Biochemist: A lone tyrosine sits in the tail of our target, the antitoxin Xre/MbcA/ParS-like toxin-binding domain-containing protein from Rhodoferax ferrireducens.

The target sequence is MNSPKGTASPHDAAFDTLLAIAHQMLQDNADAQAMDFDVVTWLTTWIEQPLPALGGVTPASLMVTQAGVELVSDVLKSMASGAYR

The starting 93-residue minibinder is SKEKEYTFRILKLYLFAPDAEGPVKALEKVAEIDPEIIEALFDWAVNKAPDELLEDILQMLKKVRKKVKNKELKKMIEEAIKKLEEKIERLRQ

Structural biologist: That is target Tyr84, beside the binder's first and third helices. Every structure here, and every gain, loss or tie, is computed rather than measured.

Biochemist: Would Lys4Phe + Lys12Leu + Leu53Ser + Asp56Ile in the binder be predicted to mature affinity?

Structural biologist: No, predicted affinity erodes sharply, and the binder cannot be placed reliably. Lys12 and Asp56 originally hydrogen-bond to the target's backbone, which hydrocarbon side chains cannot do, but any of the substitutions could be responsible.

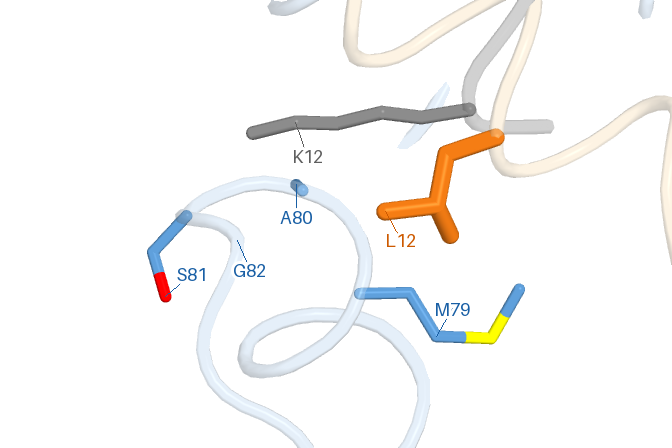
Lys12Leu near target Met79, Ser81 and Gly82, with the old side chain gray, the new one orange and target residues blue. The close-ups each come from a single predicted structure, whose polar contacts are dashed; the text counts only contacts that most of the models share.

Biochemist: What's the likely effect of Lys4Glu + Leu11Ser + Pro18Val + Leu53Glu?

Structural biologist: Likely a large loss, again without a dependable model. Binder Leu11 normally touches target Met35, and Leu53 meets target Ser78 and Met79. Polar replacements may suit those methionines poorly.

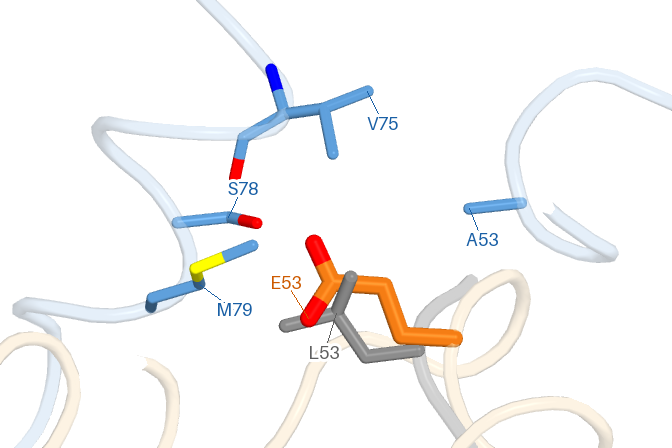
Leu53Glu, overlaid on the earlier pose, near target Ser78 and Met79.

Biochemist: Does Ile10Trp + Ala17Val sacrifice binding strength?

Structural biologist: Yes, much of it, by prediction. In helix 1, Ile10 touches target Met35 and Phe37; tryptophan keeps only Phe37 and may be too bulky. Valine's closer contact with target Trp42 does not rescue the design.

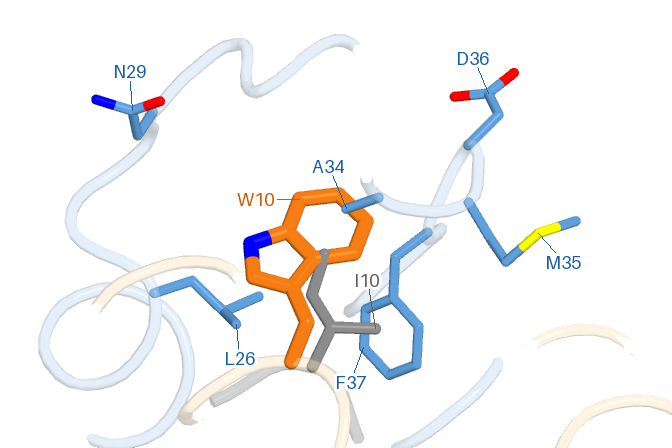
Ile10Trp near target Met35 and Phe37.

Biochemist: Can the Phe8Leu + Lys29Leu + Glu52Ser + Leu53His variant out-bind the running best?

Structural biologist: No, it is predicted to fall short. His53 hydrogen-bonds to target Ser78, Ser52 meets target Ala53, and Leu29 reaches target Ala34 and Met35. But Leu8 loses target Ala83, and binder Glu5 drops its hydrogen bond to the tail, perhaps outweighing those gains.

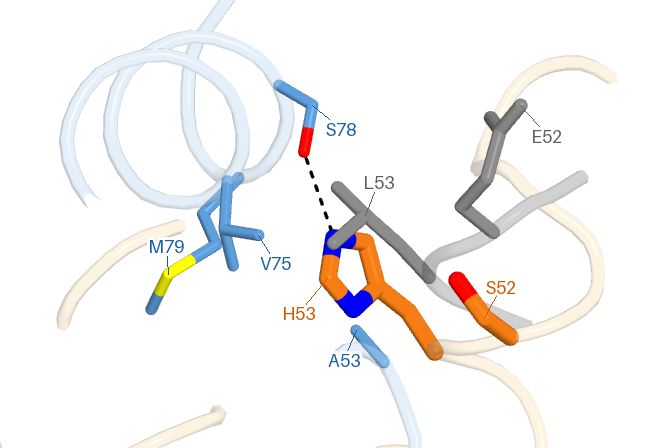
Leu53His and Glu52Ser near target Ala53, Ser78 and Met79.

Biochemist: Where does Leu13His + Ala26Ser + Ile33Val + Asp34Ser land relative to the running best?

Structural biologist: Far below it in the predictions, with its placement uncertain. Binder Leu13 normally nestles among target Met25, Leu26, Phe37 and Trp42. The other positions make little or no contact, so polar histidine in that greasy pocket is the main suspect.

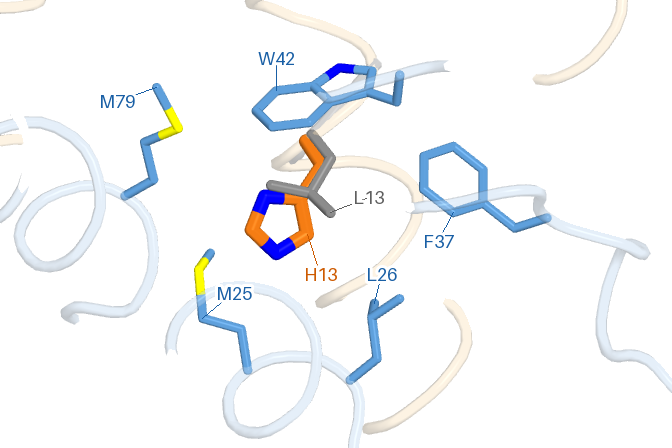
Leu13His, overlaid on the earlier pose, near target Met25, Leu26, Phe37 and Trp42.

Biochemist: Does Tyr6Arg strengthen binding?

Structural biologist: Yes, predicted binding strengthens, making this the running best. Tyrosine in helix 1 simply leans on target Leu26. Arginine keeps that contact and hydrogen-bonds to the backbone of target Leu26 and Met35, probably because its long side chain can reach exposed carbonyls.

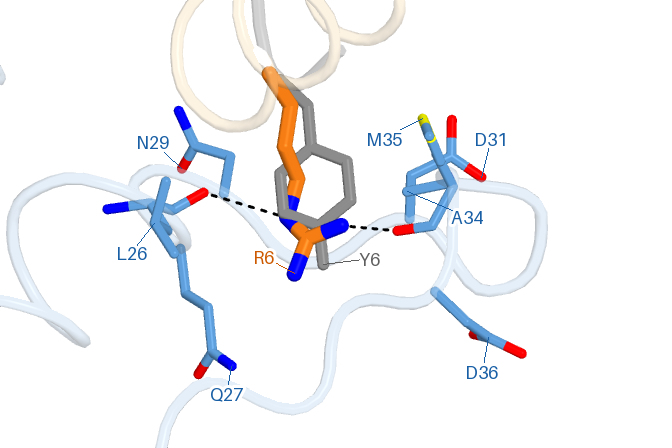
Tyr6Arg near target Leu26 and Met35.

Biochemist: Would Glu5Tyr + Arg6Val + Ala17Leu + Ile37Met count as affinity-maturing?

Structural biologist: No, modelled affinity erodes. Val6 gives up arginine's contacts, and Tyr5 trades target Tyr84 for Asn29. The binder shifts, and its positions 4, 8 and 37 also leave Tyr84, which plausibly costs more than Leu17 gains against target Trp42.

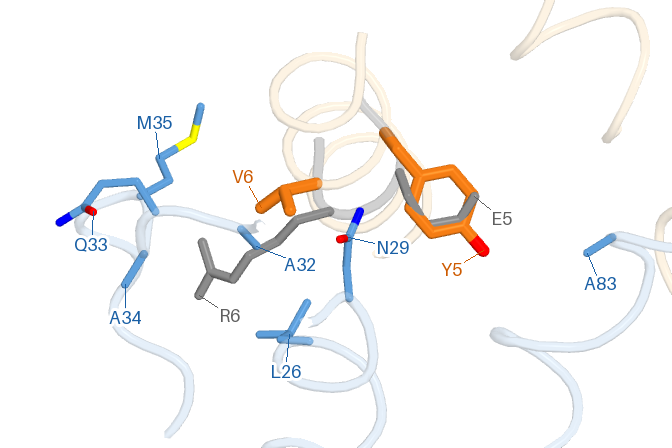
Arg6Val and Glu5Tyr near target Leu26, Asn29 and Met35.

Biochemist: What should we expect from Glu5Arg + Phe8Leu?

Structural biologist: Likely a large loss in binding. Arg5 only grazes target Tyr84, without glutamate's hydrogen bond to its backbone. Leu8 loses target Ala83, and binder Lys12 releases target Gly82. The hold on the tail seems to loosen.

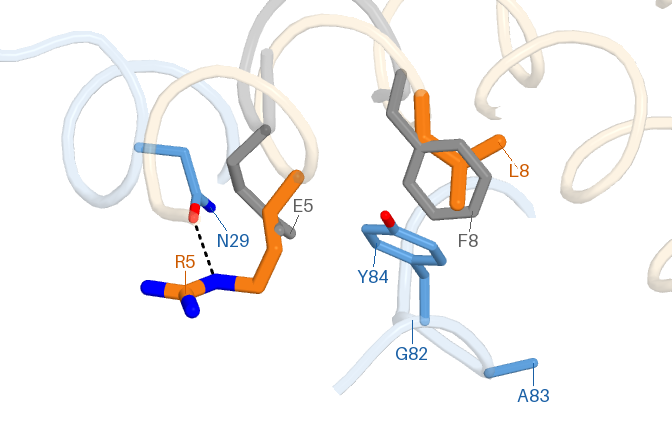
Glu5Arg and Phe8Leu near target Gly82, Ala83 and Tyr84.

Biochemist: Does Glu3Asp + Phe8Leu cost binding strength?

Structural biologist: Yes, predicted strength drops. Position 3 has no lasting target contact either way, which points toward Leu8. It still touches target Tyr84, but the Ala83 contact goes, as do tail hydrogen bonds from binder Glu5 and Lys12. A flat ring may support that tail better.

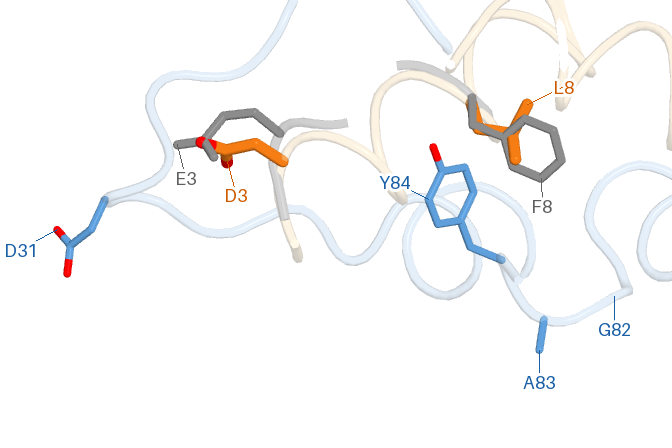
Phe8Leu and Glu3Asp, with target Asp31, Gly82, Ala83 and Tyr84.

Biochemist: Can Lys25Glu + Ile33Glu out-bind the running best?

Structural biologist: Yes, it is predicted to, and becomes the running best. Both positions lie in helix 2 without persistent target contact, and binder Arg6 even loses its hydrogen bond to target Leu26. The contacts don't explain this gain.

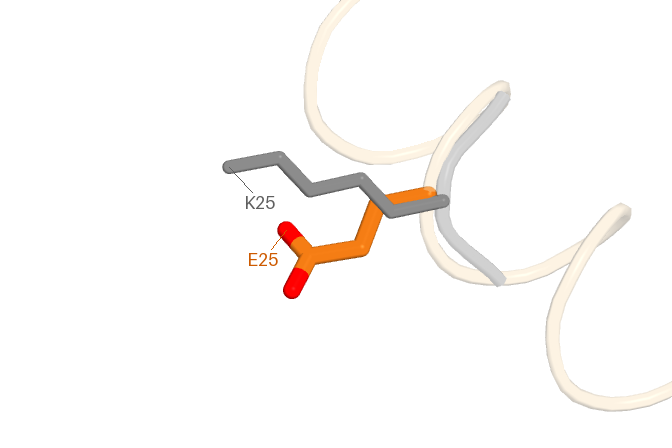
Lys25Glu, with no target residue close enough to draw.

Biochemist: Where does Leu53Met land?

Structural biologist: Below the running best, as modelled. In helix 4, methionine keeps target Ser78 and Met79 and adds Val75. However, binder Pro50 leaves target Ser81, and Asp56 loses its hydrogen bond to target Ala53. The longer side chain may unsettle its neighbors.

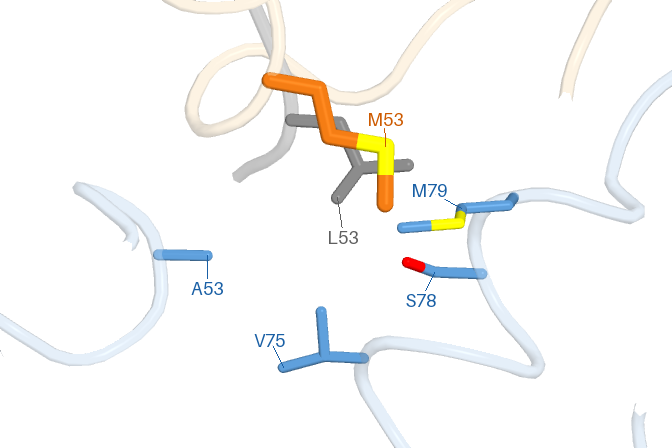
Leu53Met near target Val75, Ser78 and Met79.

Biochemist: Does Phe16Leu strengthen binding?

Structural biologist: No, predicted binding gets much weaker. Leucine still touches target Met79, but binder Pro50, Leu53 and Asp56 lose contact with target Ser81, Ser78 and Ala53, respectively. The ring in helix 1 may both cover the methionine and brace helix 4.

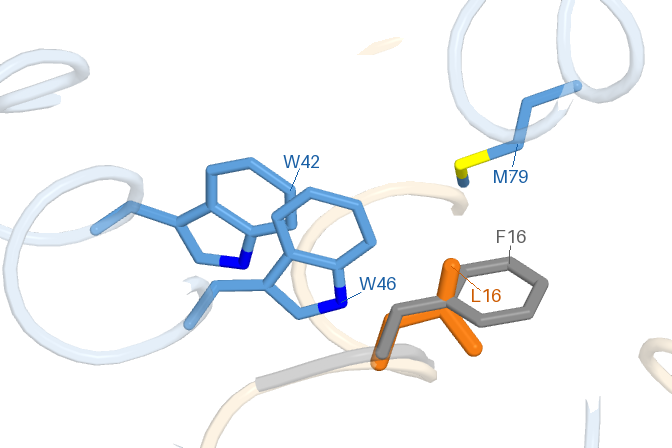
Phe16Leu near target Trp42, Trp46 and Met79.

Biochemist: Would Lys12Arg + Leu13Gln + Phe16Trp + Glu52Leu mature affinity?

Structural biologist: No, computed affinity erodes sharply. Arg12 shifts a hydrogen bond from target Ser81 to Met79, Trp16 adds target Trp42, and Leu52 meets target Ala53. Gln13 loses target Met25 and the backbone hydrogen bond to Trp42. Polarity in that pocket is again suspect, though not isolated.

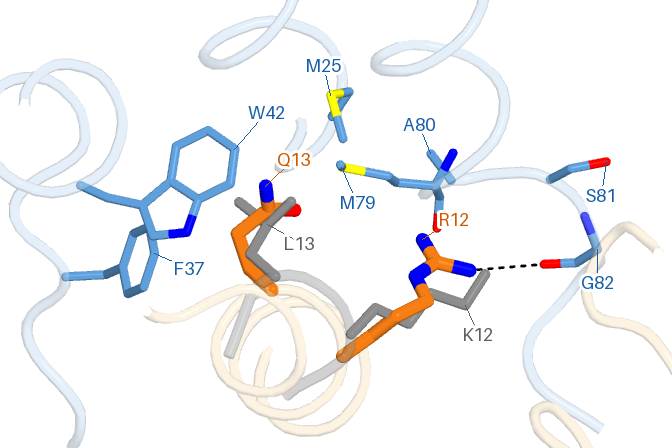
Leu13Gln and Lys12Arg near target Phe37, Trp42, Met79 and Gly82.

Biochemist: What's the likely effect of Arg9Leu + Ala31Asp + Ala40Glu + Glu52Met?

Structural biologist: Likely a gain, and it becomes the running best. Leu9 trades arginine's hydrogen bond to target Met25 for nonpolar contact with Met25 and Ala80, while keeping Leu26. Glu40 stays against target Tyr84, Met52 only brushes the target, and Asp31 stays clear. Better hydrophobic burial is plausible, but no substitution earns sole credit.

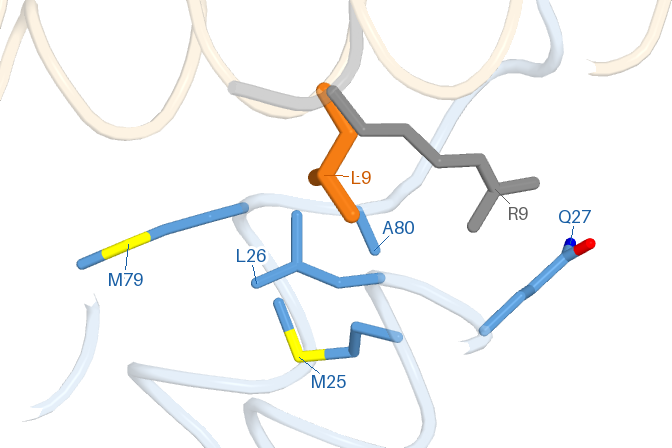
Arg9Leu near target Met25, Leu26 and Ala80.

Biochemist: Does Phe8His + Glu36Asp + Pro50Tyr + Gln59Val sacrifice strength?

Structural biologist: No, predicted strength is preserved, and the running best stands. His8 loses target Ala83 but keeps a ring against Tyr84, while Tyr50 adds target Ser78 to Ser81. Positions 36 and 59 are marginal to the interface. Gains and losses may cancel.

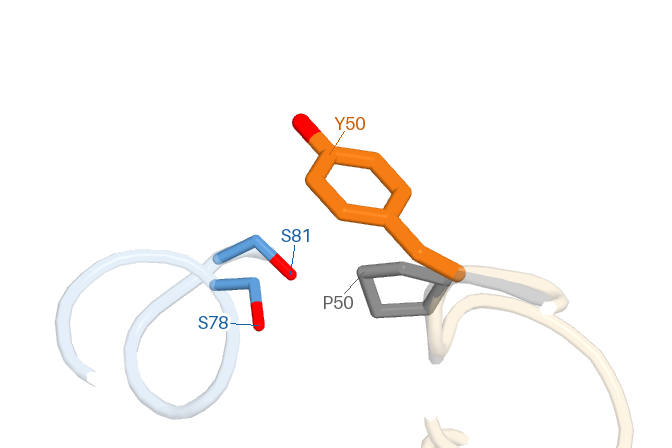
Pro50Tyr near target Ser78 and Ser81.

Biochemist: Can Glu5Arg + Lys67Leu out-bind the running best?

Structural biologist: No, it is predicted to tie, so neither substitution is kept. Arg5 loses the hydrogen bond but stays against target Tyr84, and position 67 is off the interface. That bond seems dispensable here, with binder Phe8 in place.

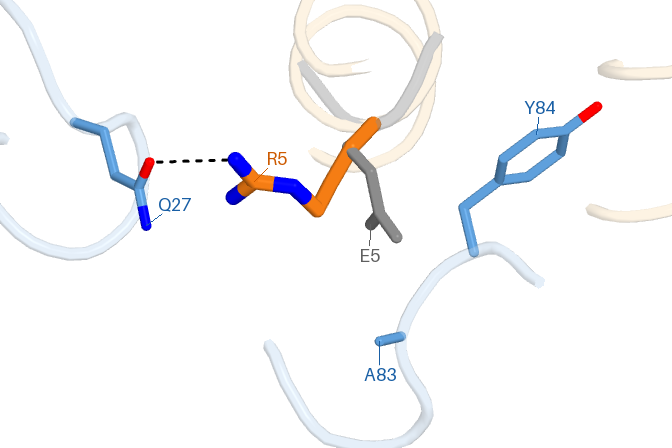
Glu5Arg near target Gln27, Ala83 and Tyr84.

Biochemist: Which design is best overall?

Structural biologist: The one carrying Tyr6Arg + Arg9Leu + Lys25Glu + Ala31Asp + Ile33Glu + Ala40Glu + Glu52Met. It is predicted to bind far better than the start, with a confidently modelled interface.

Its sequence is SKEKERTFLILKLYLFAPDAEGPVEALEKVDEEDPEIIEELFDWAVNKAPDMLLEDILQMLKKVRKKVKNKELKKMIEEAIKKLEEKIERLRQ

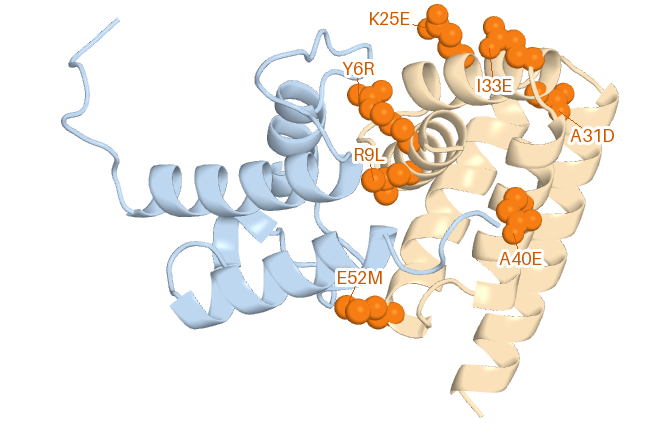
The final complex, with the target pale blue, the binder pale orange and substituted side chains as orange spheres.

Biochemist: What does this target want from a binder?

Structural biologist: The predictions favor a hydrophobic face on helix 1, with binder Leu9, Ile10 and Leu13 covering the patch around target Met25, Leu26 and Phe37, and Phe16 and Leu53 against target Met79. Target Tyr84 appears to prefer a ring at binder position 8.

Around that core they favor hydrogen bonding to the target's backbone, from binder Lys12, Trp44 and Asp56, and arginine at position 6, which ends up in a salt bridge with target Asp28.

They disfavor leucine at binder position 16 and methionine at 53. On evidence from combined substitutions only, they also argue against leucine at 8, tryptophan at 10, and polar side chains at 13 or 53.